# Antibody mutations at a mixed polar and hydrophobic site

A surface that mixes carboxylates, amides and hydrophobic side chains poses a chemical problem: a binder must cover the nonpolar groups while replacing the hydrogen bonds that polar groups lose with their water. Here an antibody Fv faces such a site on a metazoan putative 2'-deoxynucleoside 5'-phosphate N-hydrolase 1. All structures and binding effects are computed predictions, not experimental observations.

Target sequence: MRWAIAGQNMSQSGRQDVAIYQQIVTCLKSYGTVLTEHVAFPELELVEKNLNDAEILERDMQWLSKAQVVVAEVTQPSLGVGFEIARAITLNKPVLCLFRPSSGQRLSALIRGSANNRSFFVGNYEQRDDFEKFIQDFMGYCSQKRTV

Starting Fv: VH: QVQLVQSGAEVKKPGASVKVSCKASGYTFTDYYIHWVRQAPGQGLEWMGTISRNGKWANYAQKFQGRVSMTRDTSTSTVYMELSSLRYEDTAVYYCAREDRKYNIKELSFTFRGLLYWGQGTLVTVSS VL: QSVLTQPASVSGSPGQSITISCTGTSSDVGNLIYASWYQQHPGKAPKLMIYEVSKRPSGVSSRFSGSKSGNTASLTISGLQAEDEADYYCFSIAGIDVYVFGGGTKLTVL

Predicted structure:
Amino acid sequence: MRWAIAGQNMSQSGRQDVAIYQQIVTCLKSYGTVLTEHVAFPELELVEKNLNDAEILERDMQWLSKAQVVVAEVTQPSLGVGFEIARAITLNKPVLCLFRPSSGQRLSALIRGSANNRSFFVGNYEQRDDFEKFIQDFMGYCSQKRTV
Amino acid sequence: QVQLVQSGAEVKKPGASVKVSCKASGYTFTDYYIHWVRQAPGQGLEWMGTISRNGKWANYAQKFQGRVSMTRDTSTSTVYMELSSLRYEDTAVYYCAREDRKYNIKELSFTFRGLLYWGQGTLVTVSS
Amino acid sequence: QSVLTQPASVSGSPGQSITISCTGTSSDVGNLIYASWYQQHPGKAPKLMIYEVSKRPSGVSSRFSGSKSGNTASLTISGLQAEDEADYYCFSIAGIDVYVFGGGTKLTVL
Repeated sequence: MRWAIAGQNMSQSGRQDVAIYQQIVTCLKSYGTVLTEHVAFPELELVEKNLNDAEILERDMQWLSKAQVVVAEVTQPSLGVGFEIARAITLNKPVLCLFRPSSGQRLSALIRGSANNRSFFVGNYEQRDDFEKFIQDFMGYCSQKRTV
Repeated sequence: QVQLVQSGAEVKKPGASVKVSCKASGYTFTDYYIHWVRQAPGQGLEWMGTISRNGKWANYAQKFQGRVSMTRDTSTSTVYMELSSLRYEDTAVYYCAREDRKYNIKELSFTFRGLLYWGQGTLVTVSS
Repeated sequence: QSVLTQPASVSGSPGQSITISCTGTSSDVGNLIYASWYQQHPGKAPKLMIYEVSKRPSGVSSRFSGSKSGNTASLTISGLQAEDEADYYCFSIAGIDVYVFGGGTKLTVL
């Protein structure tokens, strides 16, 4: 059973950003269960109402711990996404970051500098087929390594 | 040698539909996106949309959303653009164009290299 | 008009250099890192002259060059010739699988 997390900026969703996240989650679902799909589909988020910050953190860390792989959309800067990526590295989870250079955003050196093409990848995409290929190759690589 | 050969000119009445074909040769058909671009008389180029390499999806300019459909048939190496509910302002030359792209494995990126190959154009005239 | 703004017309004399600008007017166009330029003569399909801001496809004269500064891409034609008289269009990514042409510039060689 494979698990993937789409690391998304929870507080910075725009209408176009939501559409991109939904397309990424849809692609990931062909490979396994997406533990954090509520980031892309707000109507599927059952209830975060009245969770305090510690409860949100605990829930999100439990999901990250269960994940076999982590996929993060990193075009928009996010402290939360950066935190999750750092924790994924510490937990020895394989990571794929997806970045869109034409956005005019700059990717943090800490994220781009983590790329090693063995356990941490940064894919530069402009089209849907680009990130679909990166995800396909990443999942194929992770399946062969039998990552836990 | 890469070629894109389009179907012949068409005359249509308002409210009808038109389907323009674009037959590709000289390359691996499923490796490239195809774009559709139109040009009304005396006007500039207008991007209409693109269809993915395997035809699973297409993306359209908002102006044409709901009226345009782009499909591809790998058995005949042909791409189609269908525009429905035609109006007089849809009178234009319609072009197909192949997007050129390169995958850079060292940088884990794709580069967009423009629309290098164009069809000859198909005049669609909408008149009563 | 378009989110990519071009001057409606430019003119020059044979042997001179001219520059055609293409300016992104919204965040939808981003940073123009994949800007391309097309030449179109009357009755003909457009021809790719420049891609990725400054690169020339095989068979395009070195008289054509491209550059970018901020949200403005530029096409420069040096040693202007009568055959350069045409319409010129810039083209850019404007979102995920979304593209846009500039309004076009008519170049007249006097």

Binder residues are marked HC (heavy chain) or LC (light chain), and unmarked residues belong to the target. Numbering is sequential along each chain.

## HC Ser109→Arg and HC Phe110→Trp

In CDR-H3, HC Ser109 grazes Asn124 and Phe134, while HC Phe110 rests against Asp130, Lys133 and Phe134. If both mutations are made, predicted binding goes down. The tryptophan adds a hydrogen bond to Asp130, but the arginine finds no new partner. The added bulk may fit poorly, and the starting design remains the current lead.

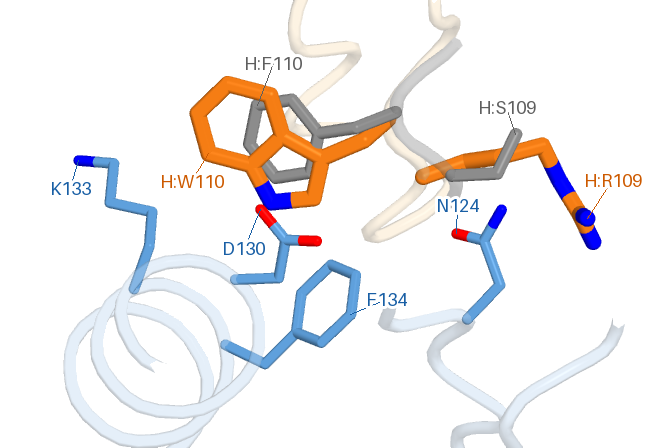
HC Ser109→Arg and HC Phe110→Trp near Asn124, Asp130 and Phe134, with old side chains gray, new ones orange and target residues blue. Each close-up shows one of several predicted models, with close polar atoms joined by dashes; the text goes by what most predictions agree on, which may be fewer bonds.

## LC Ile96→Asn

LC Ile96, in CDR-L3, lies against Ile20, Arg100 and Tyr125. Predicted affinity after this mutation is greatly reduced. The complex cannot be modelled reliably, plausibly because an amide is costly to bury among largely nonpolar groups.

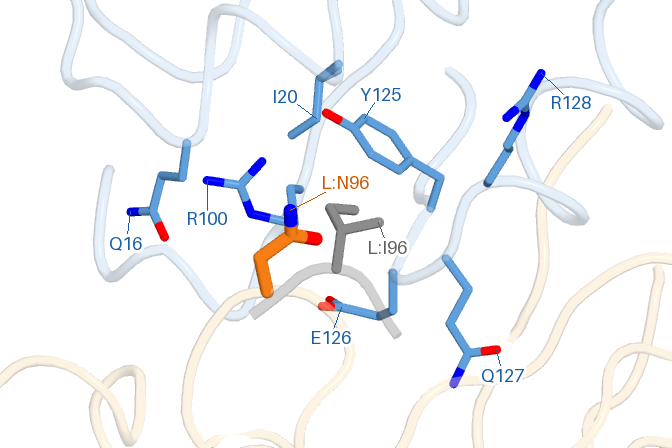
LC Ile96→Asn near Ile20, Arg100 and Tyr125.

## HC Ile105→Ser and HC Phe110→Tyr

HC Ile105 has no persistent target contact, whereas HC Phe110 covers Asp130, Lys133 and Phe134. The pair appears beneficial to predicted binding, and this candidate becomes the current lead. The tyrosine stays against Asp130 and Phe134, while HC Glu107 and HC Leu108 gain backbone hydrogen bonds to Asn124. CDR-H3 may sit better along the target strand, although neither mutation can be credited alone.

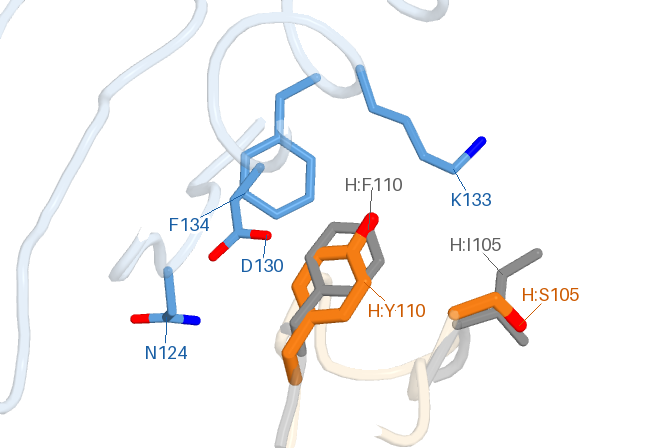
HC Ile105→Ser and HC Phe110→Tyr with Asn124, Asp130 and Phe134.

## HC Glu107→Thr

HC Glu107 makes a backbone hydrogen bond to Asn124. If it becomes threonine, computed binding stays about the same, and the current lead is retained. The bond persists, presumably because it does not depend on this side chain.

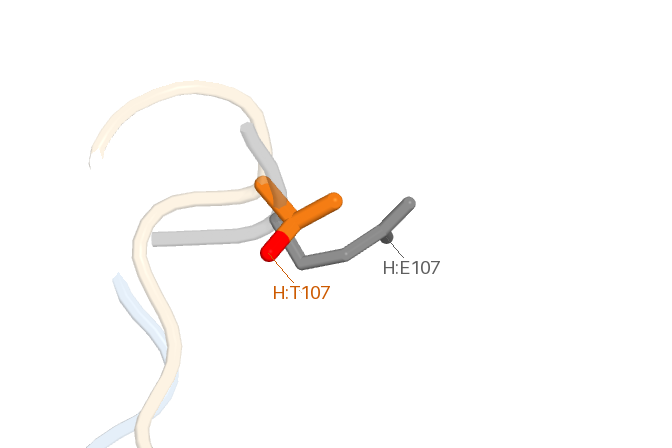
HC Glu107→Thr, with no target residue near enough to draw.

## HC Leu108→Ile and LC Tyr99→Phe

HC Leu108 contacts Phe121, Val122 and Phe134 and bonds to Asn124, while LC Tyr99 hydrogen-bonds to Gln127. Modelled affinity after these mutations is reduced. The isoleucine keeps the hydrophobic contacts but loses a backbone bond to Asn124, and phenylalanine lacks the hydroxyl that engages Gln127. Either loss could be responsible.

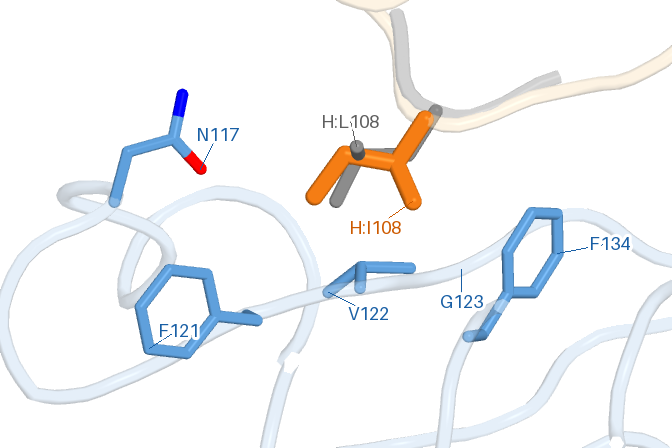
HC Leu108→Ile beside Phe121, Val122 and Phe134.

## HC Arg101→His and HC Tyr103→Trp

In CDR-H3, HC Arg101 hydrogen-bonds to Gln127 and forms a salt bridge with Asp130, and HC Tyr103 leans on Lys133 and Phe134. The pair appears strongly detrimental to predicted binding. Histidine replaces the salt bridge with a hydrogen bond, and tryptophan keeps only Phe134. Lost charge and a bulkier ring may both contribute.

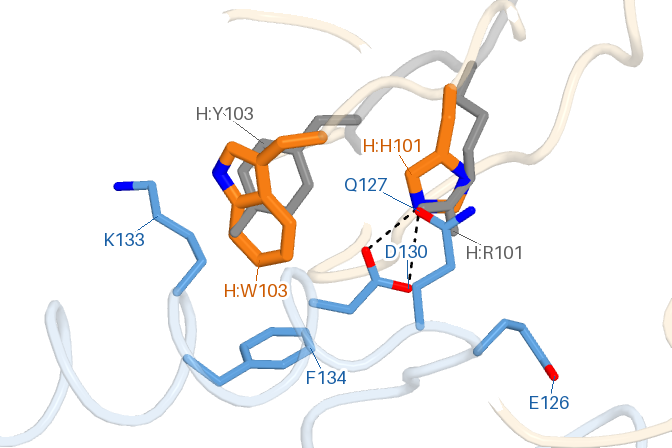
HC Arg101→His and HC Tyr103→Trp with Gln127, Asp130, Lys133 and Phe134.

## HC Arg53→His and HC Tyr103→Asn

HC Arg53, in CDR-H2, only brushes Asp129 in the current lead, while HC Tyr103 meets Lys133 and Phe134. If both are replaced, predicted binding falls sharply. No dependable binding geometry emerges, so the loss of aromatic packing or positive charge is only a tentative explanation.

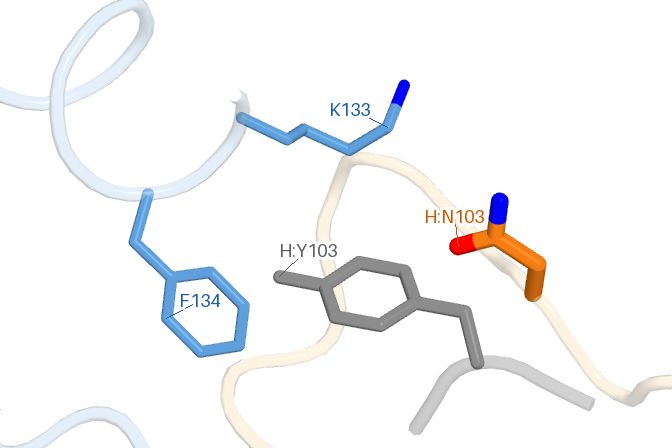
HC Tyr103→Asn near Lys133 and Phe134.

## LC Ile96→Asp and LC Asp97→Thr

LC Ile96 contacts Ile20, Arg100, Tyr125 and Gln127, and LC Asp97 touches Gln127 and hydrogen-bonds to the Arg128 backbone. Expected affinity after these mutations is much reduced, and the binder's placement is uncertain. Burying a carboxylate is probably unfavorable, consistent with the asparagine result, though the neighboring mutation may share the cost.

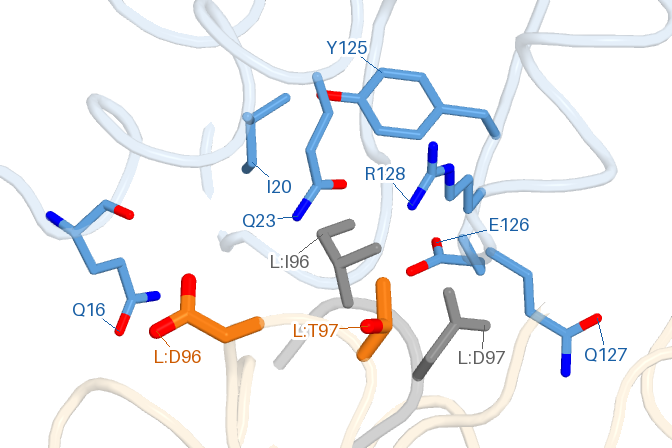
LC Ile96→Asp and LC Asp97→Thr, overlaid on the earlier design's pose near Ile20, Tyr125 and Arg128.

## HC Arg53→Glu and HC Tyr110→Arg

HC Arg53 lies just within reach of Asp129, and HC Tyr110 covers Asp130 and Phe134. These mutations appear highly detrimental to computed binding. The new arginine forms a salt bridge with Asp130, but the glutamate puts negative charge beside Asp129, and HC Leu108 loses its backbone pairing with Asn124. Repulsion and a displaced loop may outweigh the new bridge.

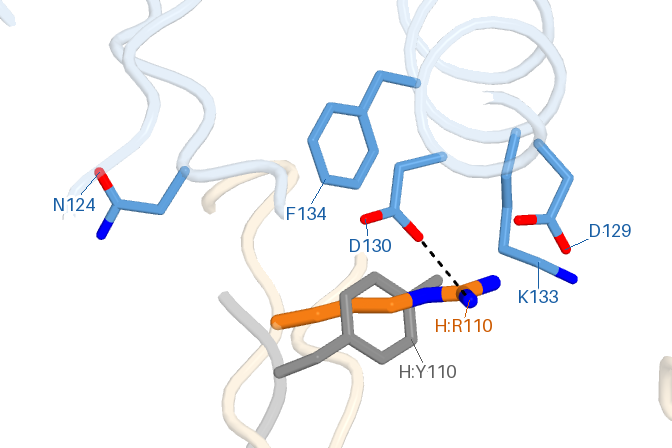
HC Tyr110→Arg with Asn124, Asp130 and Phe134.

## LC Ile96→Leu

LC Ile96 sits among Ile20, Arg100, Tyr125 and Gln127. Predicted affinity after this mutation is improved, making this candidate the current lead. Leucine gives up Arg100 and reaches Phe131. Moving the branch point outward apparently suits this patch while preserving hydrophobicity.

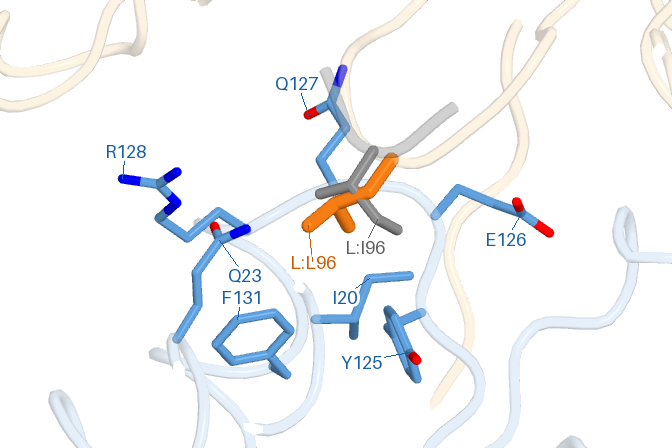
LC Ile96→Leu among Ile20, Tyr125, Gln127 and Phe131.

## HC Arg101→Lys

HC Arg101 rests on Gln127 and pairs with Asp130. The mutation appears inconsequential for predicted binding and is not carried forward. Lysine keeps the salt bridge and hydrogen-bonds to Gln127, suggesting that either cation can serve.

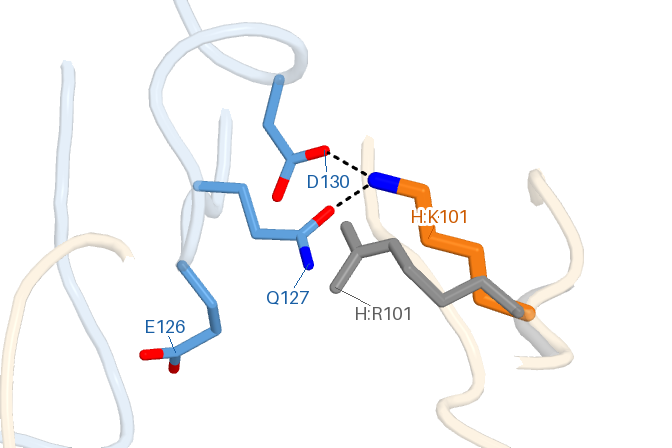
HC Arg101→Lys beside Gln127 and Asp130.

## HC Arg53→Lys and HC Lys106→Gly

In the current lead, HC Arg53 engages Asp129 through packing, a backbone hydrogen bond and a salt bridge, while HC Lys106 skims Asn117. If both mutations are made, modelled binding goes down. The new lysine scarcely reaches Asp129, and HC Glu107 and HC Leu108 lose backbone bonds to Asn124. Glycine may loosen CDR-H3, but its effect is not isolated.

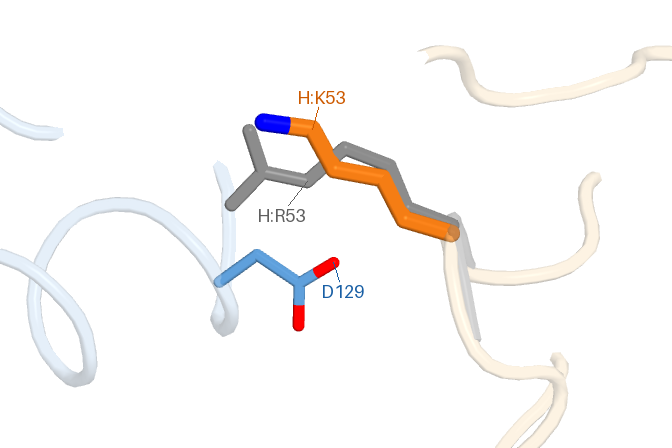
HC Arg53→Lys near Asp129.

## HC Arg53→Lys and HC Glu107→Thr

HC Arg53 pairs with Asp129, and HC Glu107 makes its backbone bond to Asn124. Predicted affinity after these mutations is improved, and this candidate becomes the current lead. Lysine keeps the packing and backbone bond to Asp129 without the salt bridge, and threonine preserves the Asn124 bond. HC Ser109 and the HC Tyr110 backbone also gain hydrogen bonds to Asn124, which may account for the benefit. The contacts do not explain why this pair helps when threonine alone is neutral in an earlier lead.

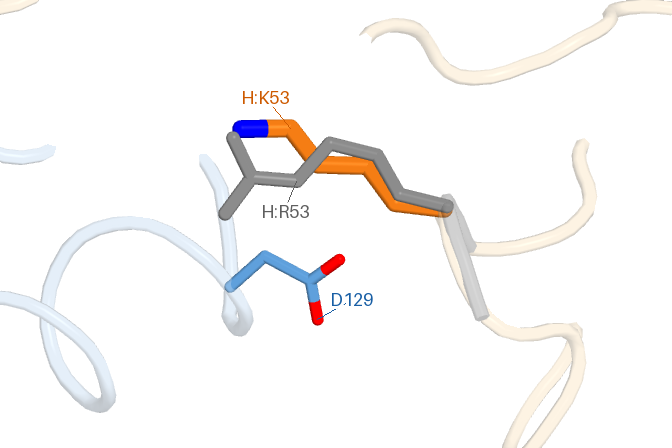
HC Arg53→Lys beside Asp129.

## HC Ser109→Lys

HC Ser109 now hydrogen-bonds to Asn124. The mutation appears severely detrimental to predicted binding. Lysine bonds to the Val122 backbone but merely rests against Asn124, and HC Thr107 also loses its bond to that residue. As with the earlier arginine, a long cation may disturb the loop's fit.

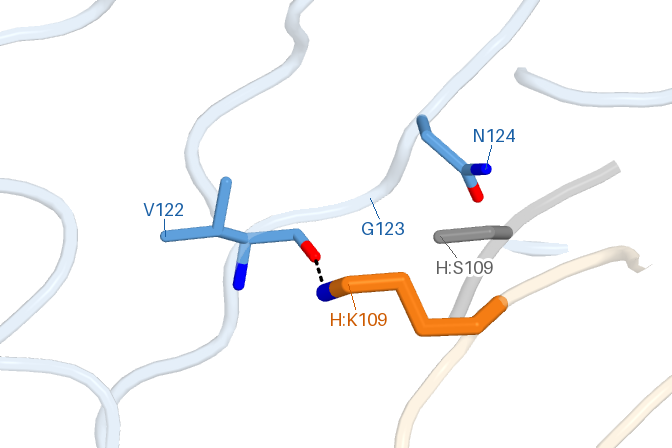
HC Ser109→Lys along Val122, Gly123 and Asn124.

## HC Arg101→Lys and LC Leu32→Gly

HC Arg101 engages Gln127 and Asp130, whereas LC Leu32, in CDR-L1, makes no lasting target contact. If both are mutated, computed binding goes down. Lysine retains both polar interactions, yet HC Leu108, HC Ser109 and HC Tyr110 lose hydrogen bonds to Asn124. The earlier neutral lysine result points toward an indirect effect of glycine, although the current lead has changed since that comparison.

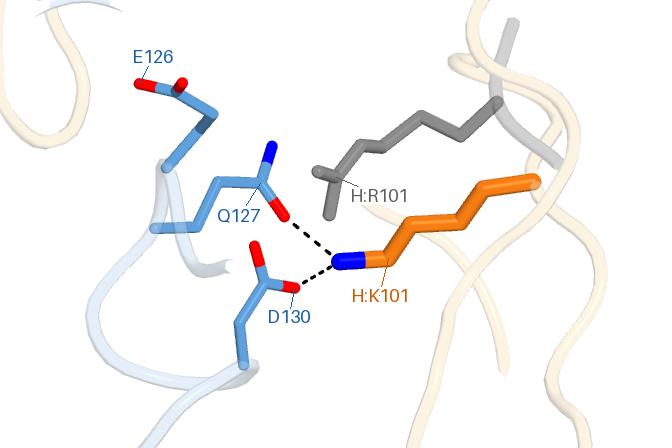
HC Arg101→Lys with Glu126, Gln127 and Asp130.

## What the predictions favor

The best design overall carries HC Arg53→Lys, HC Ile105→Ser, HC Glu107→Thr, HC Phe110→Tyr and LC Ile96→Leu. It is predicted to bind far better than the starting Fv, and its interface is modelled with confidence.

Final Fv: VH: QVQLVQSGAEVKKPGASVKVSCKASGYTFTDYYIHWVRQAPGQGLEWMGTISKNGKWANYAQKFQGRVSMTRDTSTSTVYMELSSLRYEDTAVYYCAREDRKYNSKTLSYTFRGLLYWGQGTLVTVSS VL: QSVLTQPASVSGSPGQSITISCTGTSSDVGNLIYASWYQQHPGKAPKLMIYEVSKRPSGVSSRFSGSKSGNTASLTISGLQAEDEADYYCFSIAGLDVYVFGGGTKLTVL

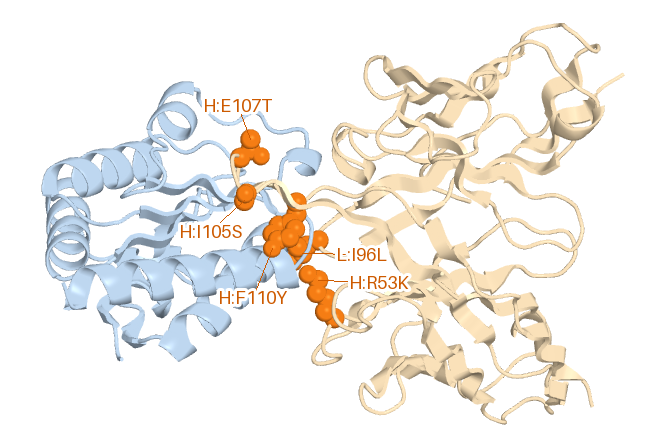
The final complex, with the target pale blue, the binder pale orange and the mutated side chains as orange spheres.

The predictions favor a hydrophobic side chain at LC 96, with leucine the best of those tried against Ile20, Tyr125 and Phe131. They also favor a CDR-H3 that hydrogen-bonds closely to Asn124, with leucine at HC 108, a small serine at HC 109, and tyrosines at HC 103 and HC 110 against Phe134. Asp129 and Asp130 appear best matched by arginine or lysine at HC 53 and HC 101, respectively, while Gln127 keeps polar partners in HC Glu99 and LC Tyr99.

The predictions disfavor polar residues at LC 96 and long cations at HC 109. Less certainly, because the evidence comes from paired mutations, they argue against an acid at HC 53, removing the aromatic rings near Phe134, and placing glycine at HC 106 or LC 32, even though those positions make little or no target contact.